# Minibinder design review: a Mycenaceae methyltransferase-domain-containing protein

The target is a methyltransferase-domain-containing protein from Mycenaceae, possibly a single domain of it.

Target sequence: MRAIELGSGIGLSSLALAHLGCHTIATDLPWVISTCLAKNIENNRAILPPGAGELSVRELDWTVPSEQWLWDHDTIIASPACSPPEPQQSPHKFDIIVSADTVYSLELVTPFLRTLHALCTSSASRIPMVFICIERRDPAVINQMLQDAQSIWHFVVTRVPPRKLSKALEKSGFKWDKDDWDGVELWKLTYRG

Starting binder: RRRRRERLRLLYRKELQRSVKKLGKLLSSEVDIEDALLLAFHIQRRFRRFYFRLDGDDDDDDVDFELLDDGDDRLEELDFRLELEDFEEEED

Structure prediction before any mutation:
Amino acid sequence: MRAIELGSGIGLSSLALAHLGCHTIATDLPWVISTCLAKNIENNRAILPPGAGELSVRELDWTVPSEQWLWDHDTIIASPACSPPEPQQSPHKFDIIVSADTVYSLELVTPFLRTLHALCTSSASRIPMVFICIERRDPAVINQMLQDAQSIWHFVVTRVPPRKLSKALEKSGFKWDKDDWDGVELWKLTYRG
Amino acid sequence: RRRRRERLRLLYRKELQRSVKKLGKLLSSEVDIEDALLLAFHIQRRFRRFYFRLDGDDDDDDVDFELLDDGDDRLEELDFRLELEDFEEEED
Repeated sequence: MRAIELGSGIGLSSLALAHLGCHTIATDLPWVISTCLAKNIENNRAILPPGAGELSVRELDWTVPSEQWLWDHDTIIASPACSPPEPQQSPHKFDIIVSADTVYSLELVTPFLRTLHALCTSSASRIPMVFICIERRDPAVINQMLQDAQSIWHFVVTRVPPRKLSKALEKSGFKWDKDDWDGVELWKLTYRG
Repeated sequence: RRRRRERLRLLYRKELQRSVKKLGKLLSSEVDIEDALLLAFHIQRRFRRFYFRLDGDDDDDDVDFELLDDGDDRLEELDFRLELEDFEEEED
């Protein structure tokens, strides 16, 4: 299984995916990568179990259109500072795309969805499943993102039922407070074209 | 002030590594992708006030990680310290 995370931050979602055996690309902007993401991935790589997926870190700036993406670069997918001489096709068949709490303002909605759409449409043989974890800090931003995903970008958008969230807590064996999950949502998106 | 920031960075690294180990123990049972992402997201939210954007010169004295707690939750500080005490348990 191959995964890519958009806006990885400190990298916990990517580490979780790797723990499950997914070969994962964690992505963010250069200053996030240099201040936390790269270090966190490197510091925690050795404690992953045998059979964990491989982890890599690459720059992916959502303002960069997919025609300028660099698939043959070790540390960059999308940077405003560089572009290939000709558009490149992705060598990856992603099964999973993940975003956790990354769209915090209205101006990010279209760049995020365009990036997501390009990743889903570049896989000729298989459409990835998209998982978006959110906390509703600004309901207007989140509502616009989910609405545009359906109406403009042709995703089917489905919320994971709150009962499933409660079951995940019970299975964990941790003491979980209901307040810990207040305002947390998980959404599944499937591109239907 | 620099020494305090460096101590906070060290505590952050240790706590993140402990959290990744805890996540690994939870994921050792048959856990689906949705459960794994939810658990990772929950753990990530505990680190929100420790998102280090410490770019540039480290002489900015106005950045106090203890005062940047949006949750206003001193229990997270206590949980952080209690997790450090669990360090001895891993040596057994």

All structures and binding effects here are model predictions, and experiments might show something different.

## 1. Binder positions 31, 34 and 38

The first candidate changes valine 31 to isoleucine, glutamate 34 to tryptophan and leucine 38 to valine. Val31 grazes target Leu20, Glu34 forms salt bridges with target Lys164 and Lys188, and Leu38 rests on target Leu165, Trp181 and Leu186.

The predicted effect is strongly negative, and no reliable complex emerges. Losing the charge pairs may contribute, but the mutations cannot be separated.

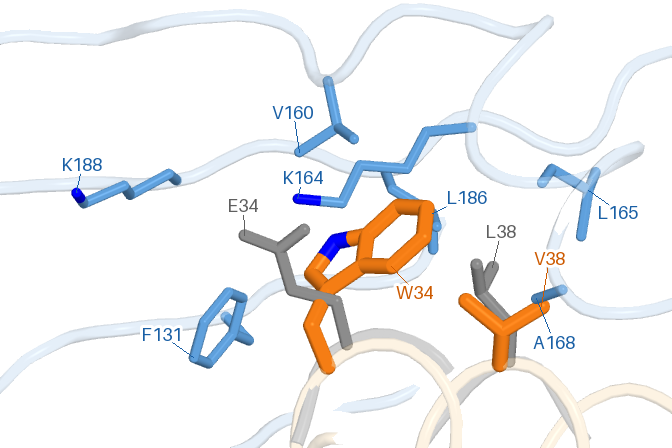
Glutamate 34 to tryptophan and leucine 38 to valine near target Lys164, Leu165 and Lys188, with old side chains gray, new ones orange and target residues blue. In every panel, a dashed line is a polar contact in that particular model; a bond that most other predictions lack is treated as absent in the text.

## 2. Binder position 20

Valine 20 to leucine enlarges a first-helix residue touching target Asn44 and Ile47.

The modelled interaction gets weaker. Leucine also reaches target Leu12 and Leu15, but binder Lys21 and Leu23 lose contacts, so the extra bulk may disturb the helix's seating.

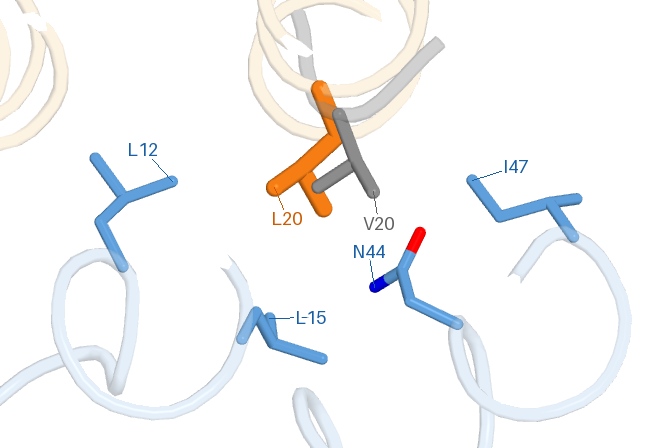
Valine 20 to leucine beside target Leu12, Leu15, Asn44 and Ile47.

## 3. Binder positions 37, 47 and 53

This candidate combines leucine 37 to phenylalanine, phenylalanine 47 to leucine and arginine 53 to lysine. Leu37 meets target Leu17, Val98 and Phe131, Phe47 covers target Ile10, and Arg53 has no lasting partner.

It is predicted to bind much worse. Phe37 reaches more of the target's strands, but the binder shifts and Leu47 only skims target Ile10. Crowding at 37 and lost packing at 47 are both plausible causes.

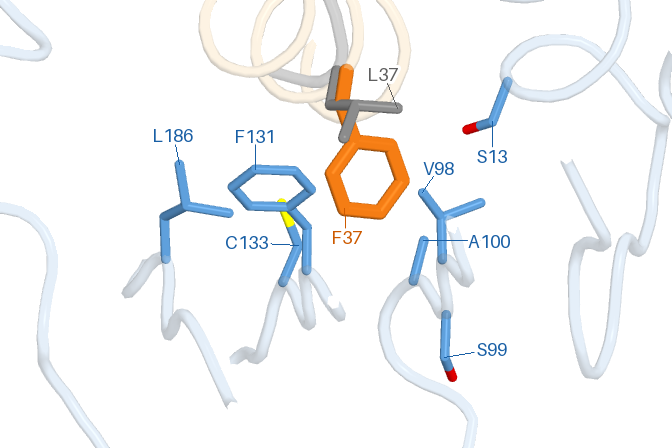
Leucine 37 to phenylalanine among target Val98, Ala100, Phe131 and Cys133.

## 4. Binder positions 33, 37 and 38

The mutations are isoleucine 33 to tryptophan, leucine 37 to methionine and leucine 38 to tryptophan. All three originals lie on hydrophobic target surface, Ile33 against Leu17, Ile96 and Phe131.

A much weaker binder is expected. Met37 keeps leucine's partners and both tryptophans add some, while binder Leu16, Gly24 and Glu34 lose contacts. Two large rings may be more than this surface accommodates.

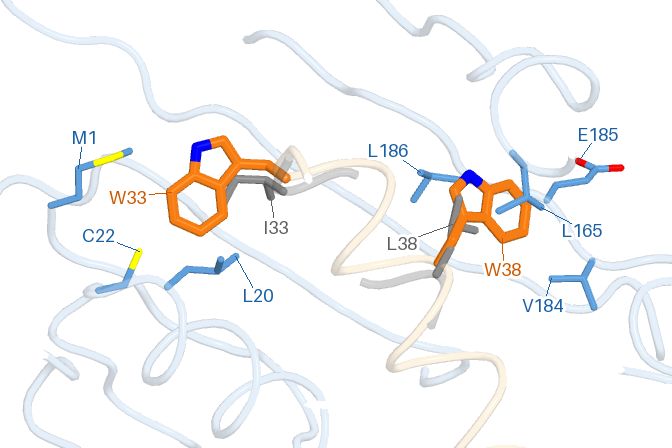
Isoleucine 33 and leucine 38 to tryptophan near target Met1, Cys22, Leu165 and Val184.

## 5. Binder positions 16, 26 and 37

Here the mutations are leucine 16 to phenylalanine, leucine 26 to arginine and leucine 37 to isoleucine. Leu16 touches target Leu12 and Asn40, Leu26 touches target Phe174, and Leu37 sits against target Leu17, Val98 and Phe131.

The combination is computed to be favorable and becomes the template. Phe16 additionally covers target Ile10, Leu15 and Asn44. Arg26 keeps target Phe174 and hydrogen-bonds to the backbone of target Ser172, while Ile37 gives up target Leu17. Broader packing and the new bond could both help, though no mutation is isolated.

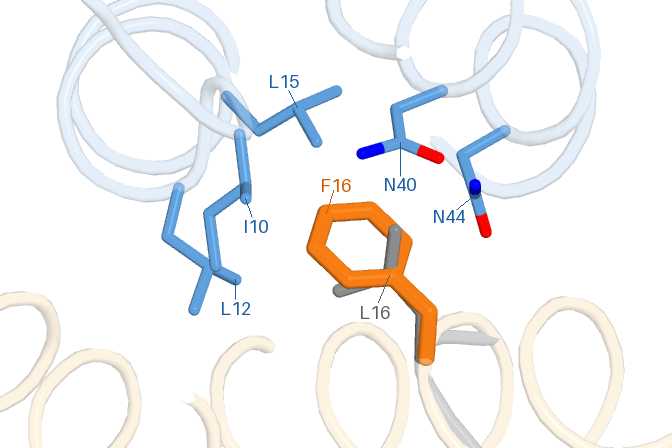
Leucine 16 to phenylalanine with target Ile10, Leu12, Leu15, Asn40 and Asn44.

## 6. Binder positions 20, 31 and 38

This candidate joins valine 20 to leucine, valine 31 to isoleucine and leucine 38 to isoleucine. In the template, these residues respectively touch target Asn44, brush target Leu20, and lie against target Leu165 and Trp181.

Predicted binding is essentially unchanged, so the template stays. Ile38 trades target Trp181 for Lys164, Ala168 and Leu186, and binder Asp32 and Asp35 pair with target Lys164. Binder Ile33 loses packing, perhaps cancelling those gains.

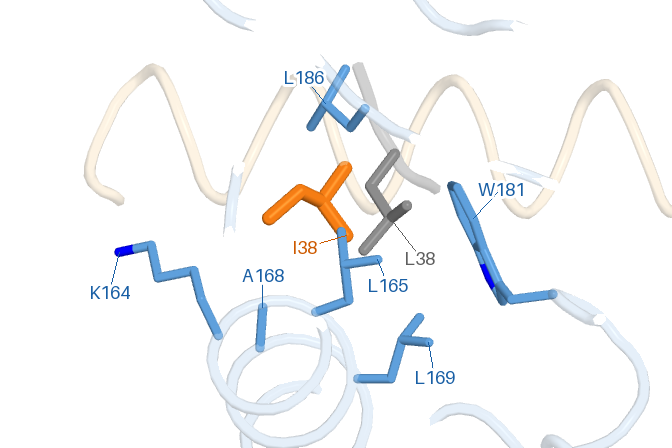
Leucine 38 to isoleucine near target Lys164, Leu165, Ala168, Trp181 and Leu186.

## 7. Binder position 48

Arginine 48 to glutamine removes a charge that pairs with target Asp101 and Glu135 but also lies near the positive target Arg137.

The modelled interaction gets stronger, making this the new template. Gln48 has no persistent target contact. Possibly the repulsion and the cost of desolvating arginine outweigh its salt bridges.

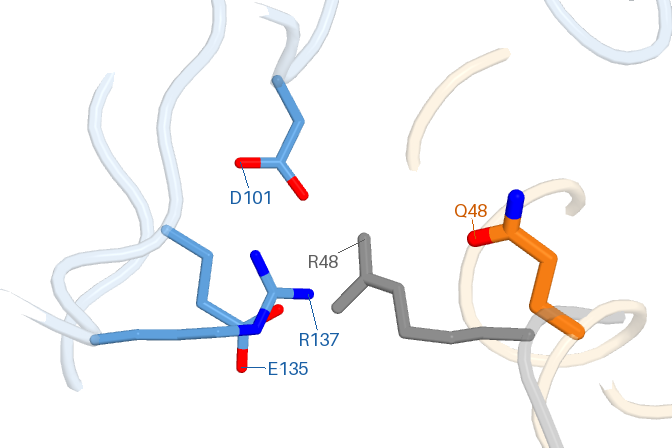
Arginine 48 to glutamine near target Asp101, Glu135 and Arg137.

## 8. Binder positions 12, 23 and 38

The candidate carries tyrosine 12 to histidine, leucine 23 to isoleucine and leucine 38 to alanine. Tyr12 hydrogen-bonds to target Asn40, Leu23 makes only glancing contacts, and Leu38 leans on target Leu165 and Trp181.

It is predicted to bind far worse, with no dependable placement. Alanine may leave a hydrophobic gap, though the other mutations could share responsibility.

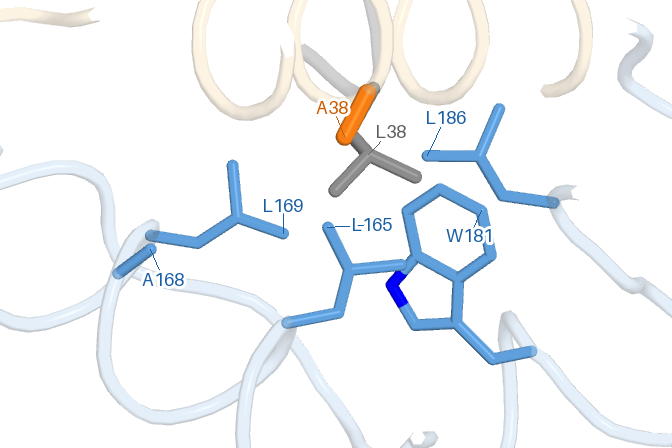
Leucine 38 to alanine beside target Leu165, Leu169 and Trp181.

## 9. Binder position 42

Histidine 42 to tryptophan enlarges a ring nestled among target Leu169, Phe174, Trp176 and Trp181.

The predicted effect is negative. Trp42 exchanges target Phe174 for Asp180. That aspartate loses its salt bridges to binder Arg45 and Arg49 and gains one to binder Arg46, suggesting the larger ring upsets the neighboring charge network.

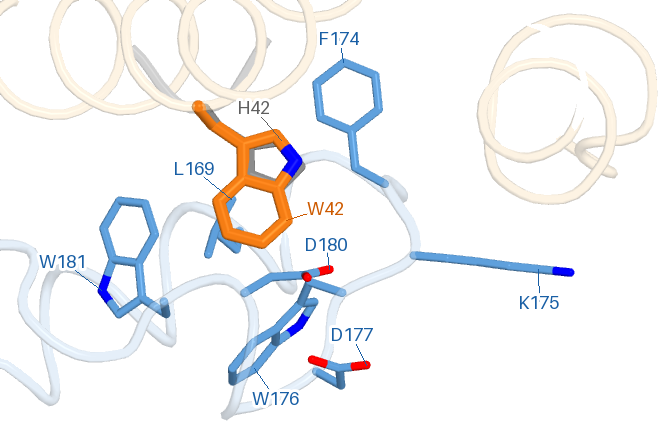
Histidine 42 to tryptophan among target Leu169, Phe174, Trp176, Asp180 and Trp181.

## 10. Binder position 31

Valine 31 to isoleucine lengthens a loop residue that just reaches target Leu20.

The mutation is computed to be unfavorable. Ile31 still only grazes that leucine, while the binder moves and its Ile33 and Ala36 lose packing. The local contacts do not explain the shift.

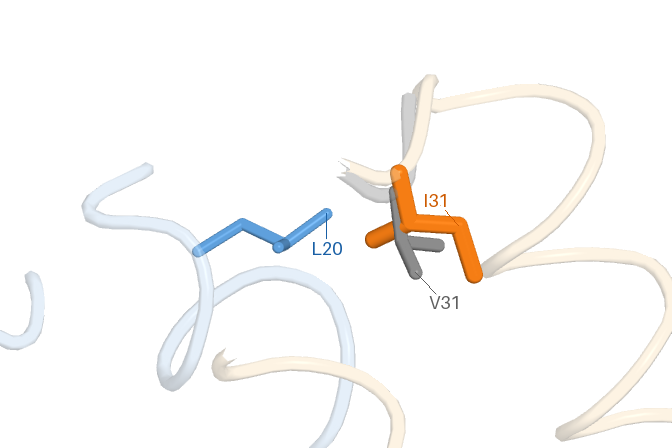
Valine 31 to isoleucine next to target Leu20.

## 11. Binder positions 41, 42 and 44

This candidate combines phenylalanine 41 to leucine, histidine 42 to tryptophan and glutamine 44 to lysine. Phe41 contacts target Ala100, Asp101, Cys133, Ile134 and Val184, His42 occupies its largely aromatic niche, and Gln44 touches target Ile10.

The modelled interaction gets much weaker. The binder shifts, and although Lys44 gains a salt bridge to target Glu5, Leu41 keeps only target Ala100 of its former partners. That loss may compound the cost of Trp42.

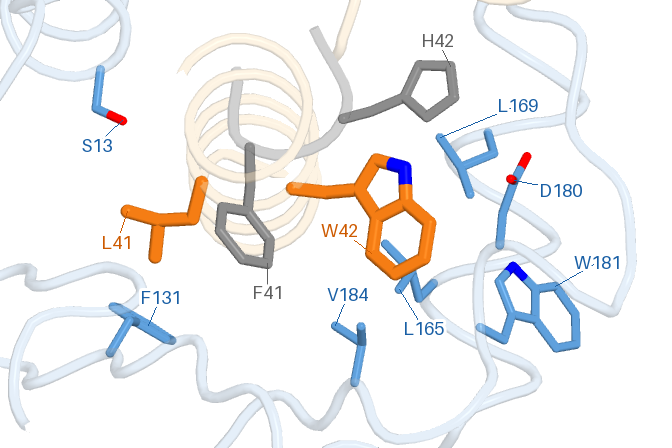
Phenylalanine 41 to leucine and histidine 42 to tryptophan near target Phe131, Leu169, Trp181 and Val184.

## 12. Binder position 45

Arginine 45 to leucine replaces a residue that forms salt bridges with target Glu135 and Asp180 and hydrogen-bonds to the latter's backbone.

This candidate is expected to be a far weaker binder. Leu45 lies against target Asp101, Cys133, Trp181 and Val184, and the binder repositions. Nonpolar packing apparently cannot replace arginine's bonds in this acidic patch.

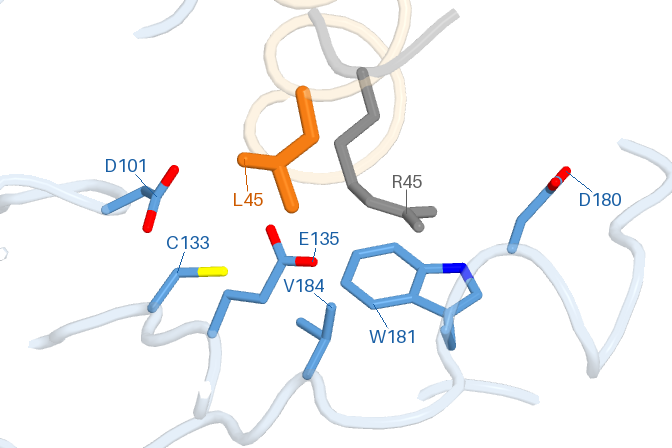
Arginine 45 to leucine near target Asp101, Glu135, Asp180 and Val184.

## 13. Binder positions 33, 44 and 65

The mutations are isoleucine 33 to arginine, glutamine 44 to lysine and phenylalanine 65 to asparagine. Ile33 sits on target Leu17, Ile96 and Phe131, Gln44 meets target Ile10, and Phe65 has no regular target partner.

The predicted effect is severely negative, leaving no trustworthy arrangement. Burying a charge at 33 is one likely cause, but it is not tested alone.

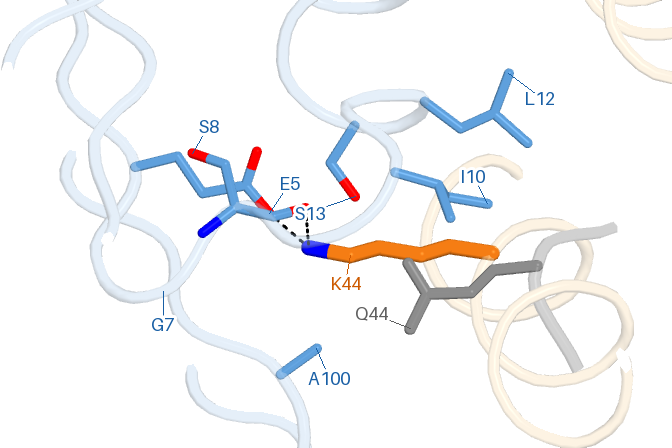
Glutamine 44 to lysine near target Glu5, Ile10, Leu12 and Ala100.

## 14. Binder position 20

Valine 20 to leucine returns on the current template, where valine touches target Asn44 and Ile47.

The candidate is predicted to bind much worse. Leucine adds target Leu15, and the backbone hydrogen bond to target His19 moves from binder Leu27 to Gly24. Such small changes do not account for so large a loss.

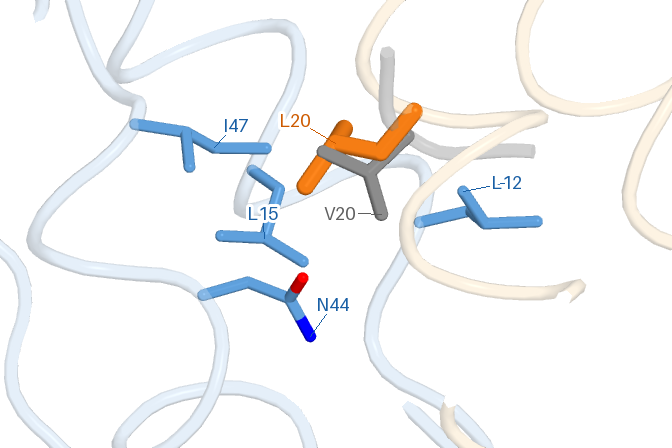
Valine 20 to leucine with target Leu12, Leu15, Asn44 and Ile47.

## 15. Binder position 41

Phenylalanine 41 to leucine, now alone, removes the ring lying against target Ala100, Cys133 and Val184.

The mutation is computed to be highly unfavorable, and no credible complex results. The ring is probably an anchor whose space leucine cannot fill.

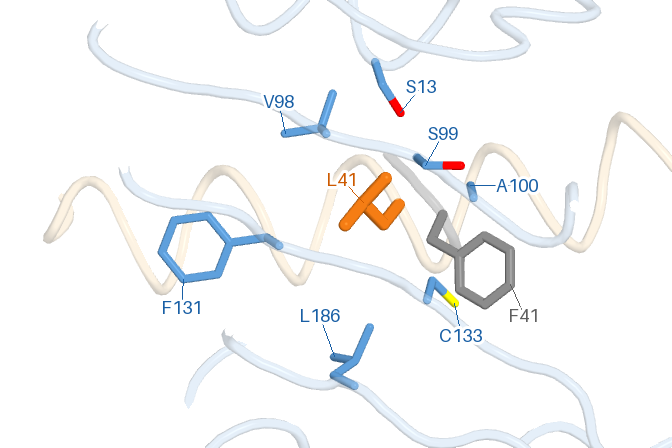
Phenylalanine 41 to leucine among target Val98, Ala100, Phe131 and Cys133.

## What the predictions favor

Candidate 7 is best overall, with a confidently predicted interface. It carries leucine 16 to phenylalanine, leucine 26 to arginine, leucine 37 to isoleucine and arginine 48 to glutamine.

Final binder: RRRRRERLRLLYRKEFQRSVKKLGKRLSSEVDIEDAILLAFHIQRRFQRFYFRLDGDDDDDDVDFELLDDGDDRLEELDFRLELEDFEEEED

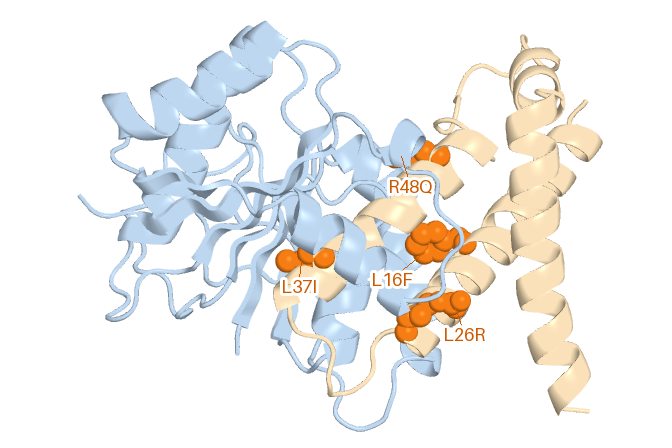
The final complex, with the target pale blue, the binder pale orange and side chains that differ from the start as orange spheres.

The predictions most clearly favor an aromatic ring at binder position 41 against the target's strands, arginine at 45 between target Glu135 and Asp180, and neutral glutamine at 48 near target Arg137. They prefer histidine to tryptophan at 42 and valine at 20 and 31, although larger residues at the latter two are tolerated alongside Ile38 on an earlier template.

Evidence from combined mutations supports binder Phe16 over target Ile10 and Leu12, Arg26 beside target Ser172, and Glu34 between target Lys164 and Lys188. It also points to medium-sized aliphatic residues at binder positions 33, 37 and 38. Avoid large rings at those three sites, a charge at 33 and a small residue at 38. Extra contacts often accompany weaker predicted binding when neighboring residues lose theirs.